# Mutating a nanobody against an HTH merR-type protein

The target is an HTH merR-type domain-containing protein from Bacillota.

Target sequence: MTIKEVSKKYGISTDTLRYYERIGLFPRIKRTASGIRNFDEEACEWIVFIKCMRDCDIQIAPLTQYVALSFEKGTERQRLDILKEQRARLVRQRDELDATLERLNKKVQHYEDVLNAQG

Starting nanobody, numbered sequentially along the chain: QVQLQESGGGTVQPGGSLKLSCSAAPERPIIFLGRGWFRQAPGQEREFVAGILSPLGDTYYADSVKGRFTISRDNAMNAVYLQMNSVKAEDTAVYYCAAGKRFLAVKPQESYDYWGQGTQVTVSS

Structure prediction before any mutation:
Amino acid sequence: MTIKEVSKKYGISTDTLRYYERIGLFPRIKRTASGIRNFDEEACEWIVFIKCMRDCDIQIAPLTQYVALSFEKGTERQRLDILKEQRARLVRQRDELDATLERLNKKVQHYEDVLNAQG
Amino acid sequence: QVQLQESGGGTVQPGGSLKLSCSAAPERPIIFLGRGWFRQAPGQEREFVAGILSPLGDTYYADSVKGRFTISRDNAMNAVYLQMNSVKAEDTAVYYCAAGKRFLAVKPQESYDYWGQGTQVTVSS
Repeated sequence: MTIKEVSKKYGISTDTLRYYERIGLFPRIKRTASGIRNFDEEACEWIVFIKCMRDCDIQIAPLTQYVALSFEKGTERQRLDILKEQRARLVRQRDELDATLERLNKKVQHYEDVLNAQG
Repeated sequence: QVQLQESGGGTVQPGGSLKLSCSAAPERPIIFLGRGWFRQAPGQEREFVAGILSPLGDTYYADSVKGRFTISRDNAMNAVYLQMNSVKAEDTAVYYCAAGKRFLAVKPQESYDYWGQGTQVTVSS
């Protein structure tokens, strides 16, 4: 598949795909004799994997480290630590959102009480 | 619509061997990040047997089958296999192949989006 076909199929811009290759987020894409990128099935497996990890909101730099480690034997602990840090980041974001919702819920309750007293 | 179909089920003697195959057809544009085998004996819950993850091909096994069963895949044939060696009576079950589009844990059933209809394996003396 060409980069344009991959972009259309997986919903990732061609600029983003080029960026991902440049920073090592997935293995270097093979080229045709004319120099055009040729995404074979293995390349597409990597694209789909990266998209799934990004959909889990895993940050680019940690994900690049995760991918590099995945080619080294015995790095399961280090890869787990990357995922734990990313999970902890998401937990902090959830807690902050919960605190924000708690403040908003008090405002909502105030107006519900006002309206019920008028009923 | 992706359809998975198992083949290779049947009757085998204890200590014998059997190879299960799973193909995806006829619509094959979807990349799977995980392929797995599950089994269900009568009156039991469906349980994980083996799984293989993309892109690196890492394999995982239930403790009950480690060293006896081997999962493999053939990307060119879009197939996944389960080689069952040294089979035991407790291996008697309907075996299901499964495929998932997402990267999740390999053992939970909810990681898998597509399932075959199952193939019977019977281990009898």

All structures and binding effects here are computed predictions, not experimental findings.

## Trial 1

Arg28Lys, Pro29Thr and Arg35Lys change the binder's CDR1. Neither arginine has a steady target contact, while Pro29 makes a backbone hydrogen bond to target Lys9.

Predicted affinity increases, and this becomes the running best. Thr29 keeps the backbone bond, Lys28 grazes Lys9, and Lys35 makes no lasting contact. Binder Ser54 gains a hydrogen bond to target Glu45, which may help, but no single mutation can take the credit.

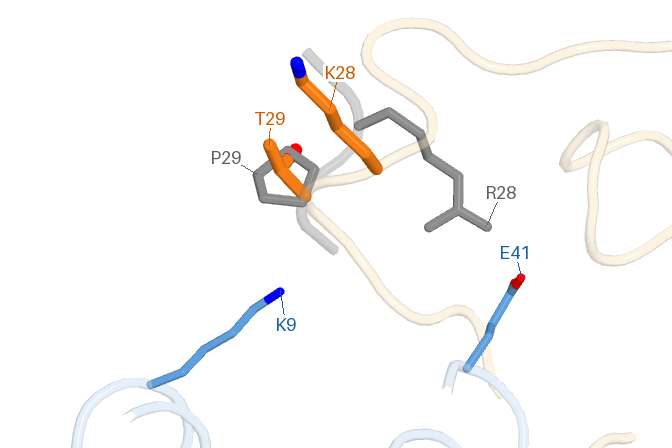
Pro29Thr and Arg28Lys near target Lys9 and Glu41, with old side chains gray, new ones orange and target residues blue. Only one of the repeated predictions is pictured each time, with dashes for its possible hydrogen bonds; the description keeps to bonds found in a majority of the models.

## Trial 2

Ser54Ile in CDR2 comes with Arg102Glu in CDR3. Ser54 hydrogen-bonds to and rests against target Glu45, and Arg102 only brushes target Cys52.

The pair is predicted to strengthen binding and is carried forward. Ile54 lies against Glu45 without the hydrogen bond, and Glu102 still just brushes Cys52. Binder Leu56 gains target Phe49 and Tyr66, so better hydrophobic packing may outweigh a new proximity between binder Asp58 and the like-charged target Glu76.

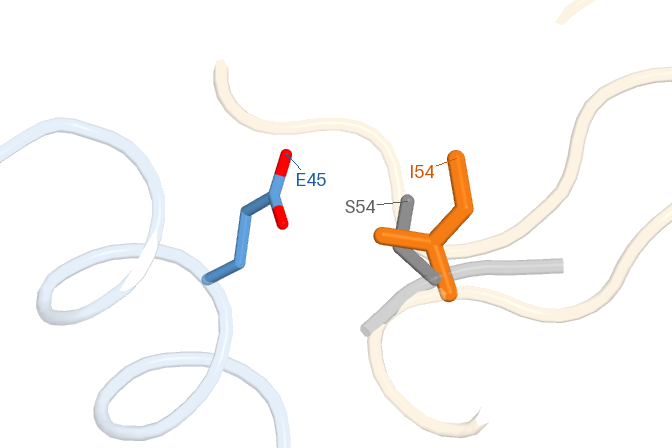
Ser54Ile beside target Glu45.

## Trial 3

Gly34Gln in CDR1 and Thr59Ile in CDR2 replace residues with no steady target contact.

Predicted binding is improved, so both join the running best. Neither new side chain engages the target, although binder Phe103 regains packing against target Met53. Any benefit is presumably indirect, perhaps through loop shape.

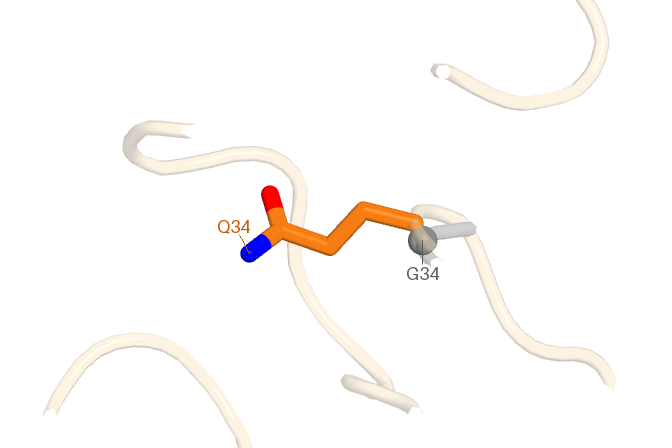
Gly34Gln, with no target residue close enough to draw.

## Trial 4

The mutations are Ile31Leu, Leu33Arg and Asp58Thr. In CDR1, Ile31 sits against target Cys44, Glu45 and Val48, and Leu33 against Val48, Phe49 and Cys52. In CDR2, Asp58 forms a salt bridge with target Arg79, near Glu76.

The variant ranks far lower and is dropped. It has no reliably predicted binding mode. Putting a charged arginine on a hydrophobic patch is a plausible cause, as is removing the salt bridge.

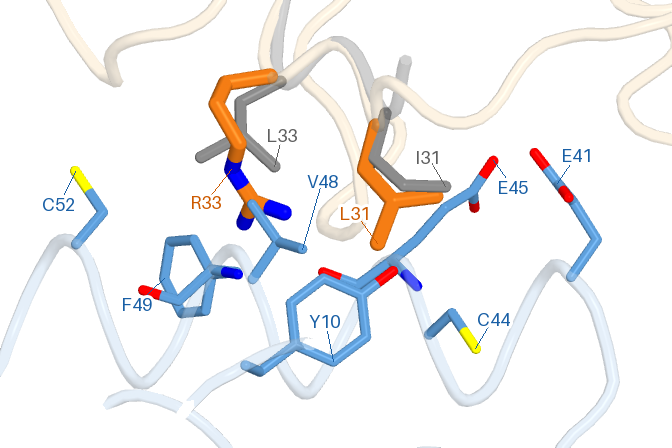
Ile31Leu and Leu33Arg laid onto the earlier design's pose, near target Cys44, Glu45, Val48, Phe49 and Cys52.

## Trial 5

Leu56Phe and Asp58His both alter CDR2. Leu56 nestles against target Trp46, Phe49 and Tyr66, while Asp58 pairs with Arg79.

Predicted affinity decreases, and the running best stands. Phe56 keeps Trp46 and Phe49 but trades Tyr66 for Val67 and Ser70. His58 hydrogen-bonds to the backbone of target Ser70, and binder Phe103 picks up Tyr66. These gains apparently cannot offset the lost salt bridge or the altered fit at 56.

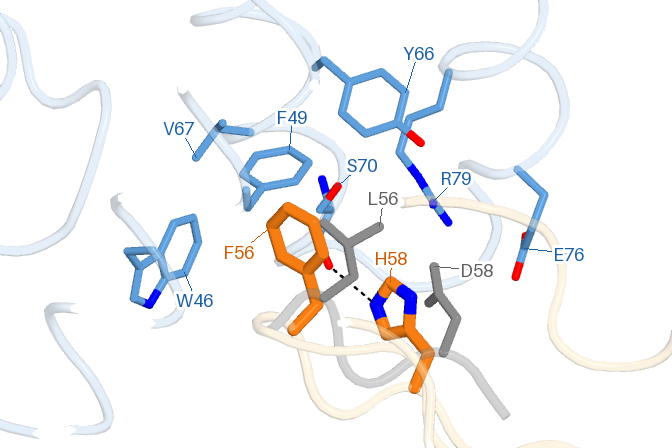
Leu56Phe and Asp58His among target Trp46, Phe49, Tyr66, Ser70 and Arg79.

## Trial 6

Ile54Thr is paired with Gly100Ser in CDR3. Ile54 leans on target Glu45, and Gly100 has no steady contact.

This design is predicted to bind worse and is set aside. Thr54 hardly reaches Glu45, and Ser100 adds no contact. The smaller side chain probably covers less of the glutamate's nonpolar stem, though losing the flexible glycine could also matter.

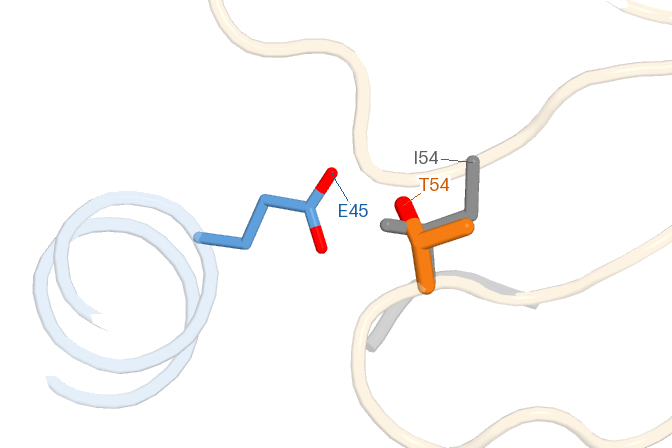
Ile54Thr next to target Glu45.

## Trial 7

Ile31Leu is combined with Pro55Glu. Ile31 contacts target Cys44, Glu45 and Val48, while Pro55 in CDR2 rests on Glu45, Trp46 and Phe49.

Predicted binding is greatly reduced, and neither mutation is kept. No dependable pose emerges. Glu55 would put a negative charge beside Glu45 and the aromatic rings, which seems unfavorable, but Leu31 may contribute too.

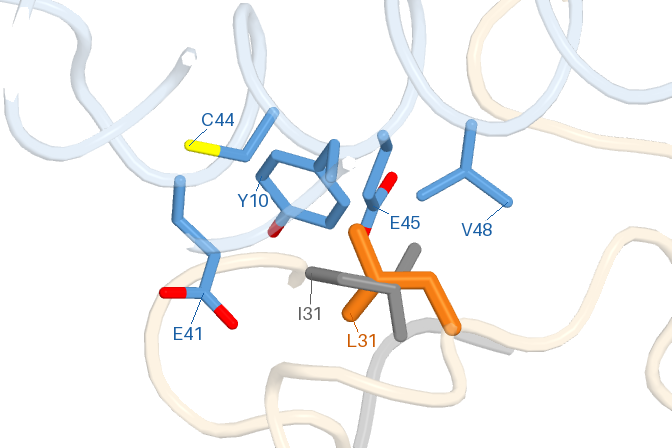
Ile31Leu near target Cys44, Glu45 and Val48.

## Trial 8

Leu33Ser and Pro55Leu change residues that share target Phe49. Leu33 also touches Val48 and Cys52, and Pro55 touches Glu45 and Trp46.

The combination is predicted to weaken binding sharply and is discarded. The nanobody cannot be placed with confidence. Serine likely offers too little hydrophobic surface, while leucine is bulkier than proline and lacks its backbone restraint.

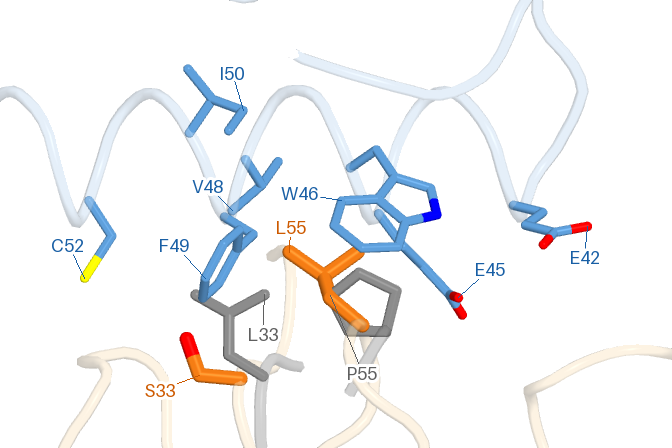
Pro55Leu and Leu33Ser laid onto the earlier design's pose, near target Glu45, Trp46, Val48, Phe49 and Cys52.

## Trial 9

Ile31Ala shrinks the side chain on target Cys44, Glu45 and Val48, and Ile54Phe enlarges another that lies on Glu45.

Predicted affinity decreases steeply, leaving the running best in place. Both new residues keep the same partners, while binder Thr29 recovers its backbone bond to target Lys9 and binder Leu56 reaches target Ser70. The contacts do not explain the loss, although a poorer shape match is possible.

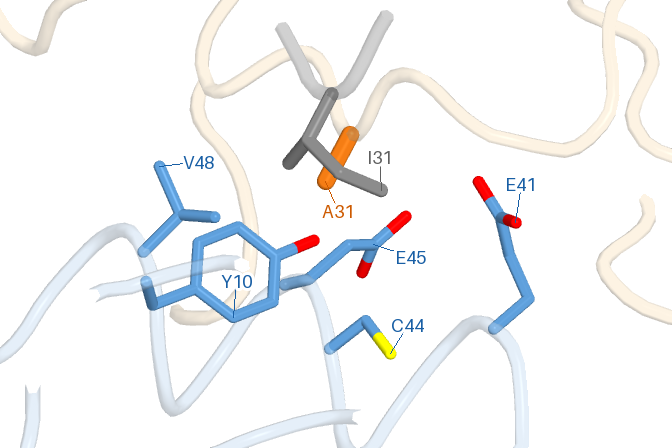
Ile31Ala facing target Cys44, Glu45 and Val48.

## Trial 10

Ile31Thr and Pro55Thr introduce hydroxyl groups. Ile31 covers target Cys44, Glu45 and Val48, and Pro55 covers Glu45, Trp46 and Phe49.

The design ranks much lower and is not kept. Thr31 hydrogen-bonds to target Tyr10 but loses Cys44. Thr55 bonds to the Glu45 backbone and retains both aromatics, while binder Leu56 loses Trp46. The hydrogen bonds seem a poor exchange for nonpolar packing.

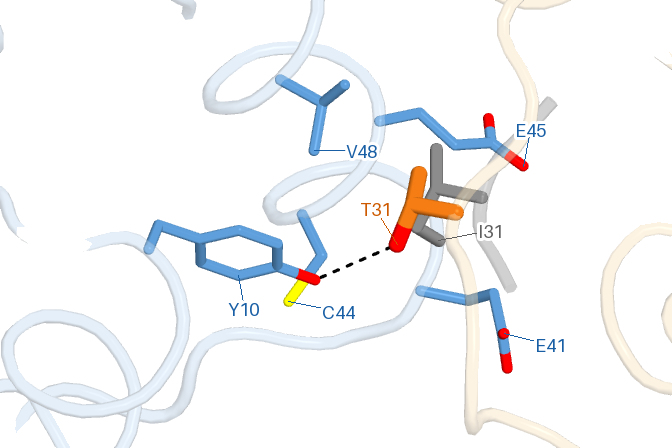
Ile31Thr near target Tyr10, Cys44, Glu45 and Val48.

## Trial 11

Ile31His comes with Tyr60Asn in CDR2. Ile31 lies on target Cys44, Glu45 and Val48, whereas Tyr60 merely grazes target Glu76.

Predicted binding is much reduced, so the running best is unchanged. His31 hydrogen-bonds to target Tyr10 and Glu41 and keeps Cys44, but leaves Glu45 and Val48. Asn60 has no steady partner. Lost packing at 31 is the likelier cause, though it is not isolated.

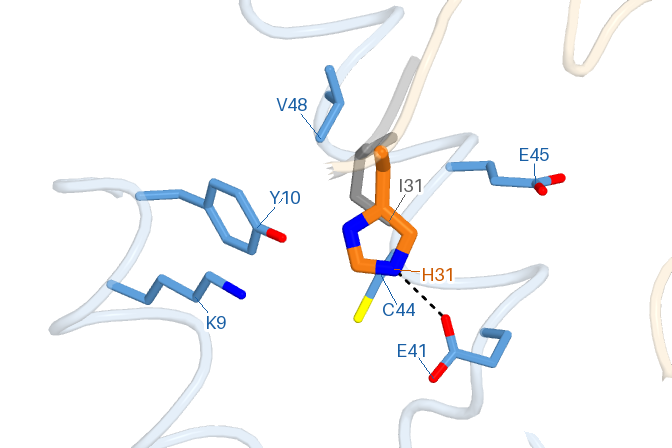
Ile31His among target Tyr10, Glu41, Cys44, Glu45 and Val48.

## Trial 12

Lys28Arg and Ile54Ser restore starting residues, alongside Ala105Pro in CDR3. Lys28 now skims target Glu41, Ile54 rests on Glu45, and Ala105 has no steady contact.

The variant is predicted to bind worse and is dropped. Arg28 grazes target Lys9, Ser54 scarcely meets Glu45, and Pro105 stays off the target. Binder Lys35 gains a salt bridge to Glu45, but Leu33 shifts from target Cys52 to Glu45, and Leu56 exchanges Phe49 and Tyr66 for Ser70. This suggests Ile54 helps position its hydrophobic neighbors.

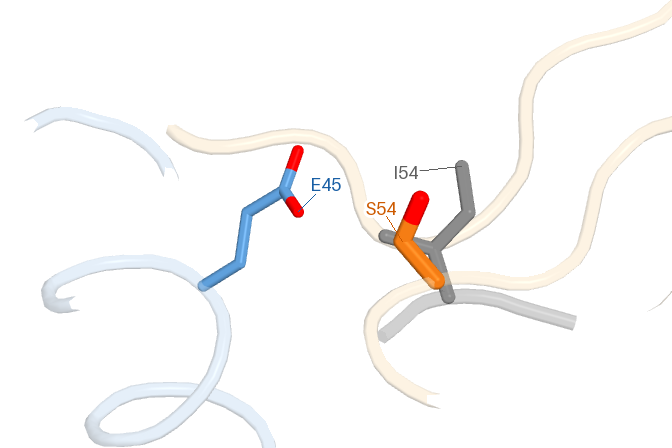
Ile54Ser beside target Glu45.

## Trial 13

Ile54Ser is tried with Glu102Gly. Ile54 contacts target Glu45, and Glu102 lightly touches target Cys52.

A large decrease in predicted affinity rules the pair out. Ser54 only skims Glu45, and Gly102 has no steady contact. Binder Leu33 again loses Cys52 and Leu56 loses Tyr66, despite gains elsewhere such as Thr29's bond to target Lys9. Glycine may deepen the loss by loosening CDR3.

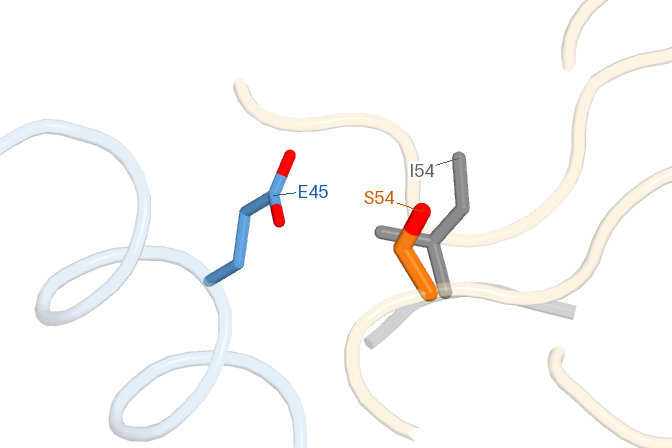
Ile54Ser next to target Glu45.

## Trial 14

The mutations are Gln34Gly, Ile54Thr and, in CDR3, Pro108Ser. Only Ile54 has a steady target partner, Glu45.

Together they are predicted to weaken binding, and none is kept. Thr54 barely reaches Glu45, and the other new residues remain off the target. Binder Leu56 gains target Ser70, but Phe103 loses target Met53. That contact returned when Gln34 was introduced, so the glutamine may support it indirectly.

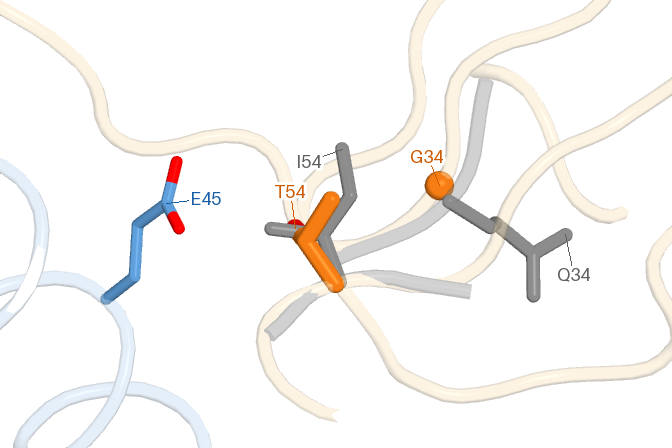
Ile54Thr and Gln34Gly, with target Glu45.

## Trial 15

Ile31Leu and Leu33Asn alter the CDR1 residues that share target Val48. Ile31 also meets Cys44 and Glu45, and Leu33 meets Phe49 and Cys52.

This variant ranks far below the running best and is discarded. Leu31 keeps the same partners, but Asn33 holds only Phe49, and binder Phe103 loses target Met53. A polar amide probably suits this patch poorly, though Leu31 cannot be cleared of blame.

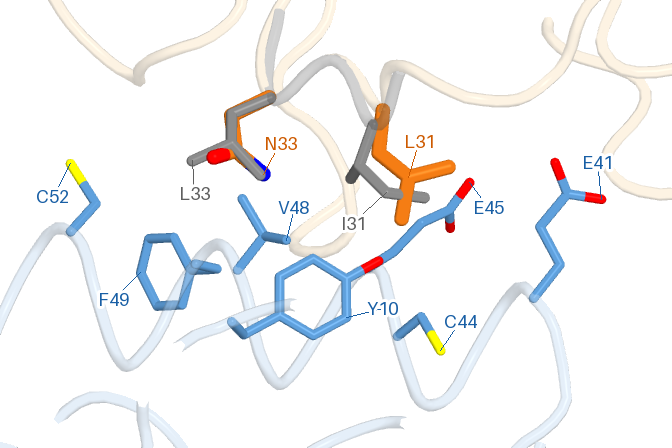
Ile31Leu and Leu33Asn near target Cys44, Glu45, Val48, Phe49 and Cys52.

## Trial 16

Leu56Tyr and Asp58Glu enlarge CDR2 side chains. Leu56 touches target Trp46, Phe49 and Tyr66, and Asp58 bridges to Arg79 near Glu76.

The design is predicted to bind far worse and is not adopted. Tyr56 contacts Trp46, Phe49 and Ser70 and hydrogen-bonds to Tyr66. Glu58 preserves the salt bridge and remains near Glu76, while binder Phe103 loses target Met53. Extra bulk may shift the fit, but the contacts hardly explain so large a loss.

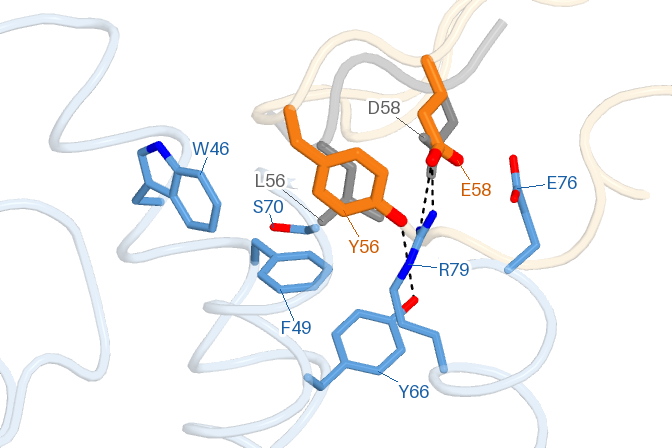
Leu56Tyr and Asp58Glu among target Trp46, Phe49, Tyr66, Glu76 and Arg79.

## The best design and what the target wants

The overall best comes from trial 3 and carries Arg28Lys, Pro29Thr, Gly34Gln, Arg35Lys, Ser54Ile, Thr59Ile and Arg102Glu. It is predicted to bind far better than the start, with a confidently modelled interface.

Final sequence: QVQLQESGGGTVQPGGSLKLSCSAAPEKTIIFLQKGWFRQAPGQEREFVAGILIPLGDIYYADSVKGRFTISRDNAMNAVYLQMNSVKAEDTAVYYCAAGKEFLAVKPQESYDYWGQGTQVTVSS

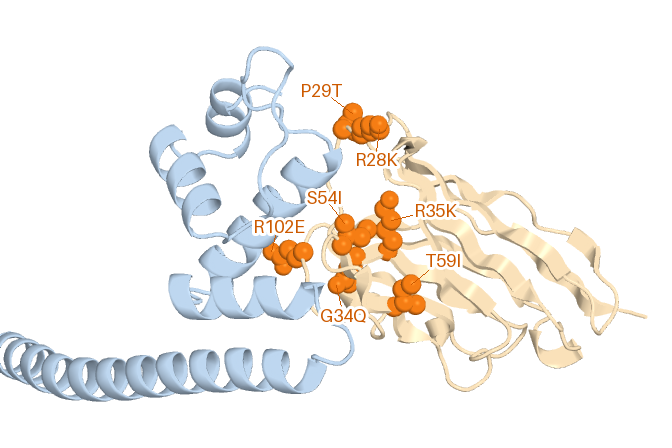
The whole final complex, with the target pale blue, the binder pale orange and side chains that differ from the start as orange spheres.

The predictions favor close nonpolar packing on the target's helical surface from Cys44 to Met53. Binder Ile31 and Leu33 cover Cys44, Val48, Phe49 and Cys52, while compact Pro55 and aliphatic Leu56 meet Trp46 and Phe49, with Leu56 extending to Tyr66. Aromatic Phe103 lies on Phe49 and Met53. At binder position 54, designs with isoleucine against target Glu45 rank above those with serine, threonine or phenylalanine.

The favored design also has salt bridges from binder Asp58 to target Arg79 and from framework Arg73 to target Glu45, though neither was tested alone.

The predictions argue against polar or charged residues at binder positions 31, 33 and 55, and aromatic rings at 56, even when they add hydrogen bonds. Even leucine at 31 or 55 appears only in much lower-ranked designs. Because every trial combines mutations, these preferences remain inferences.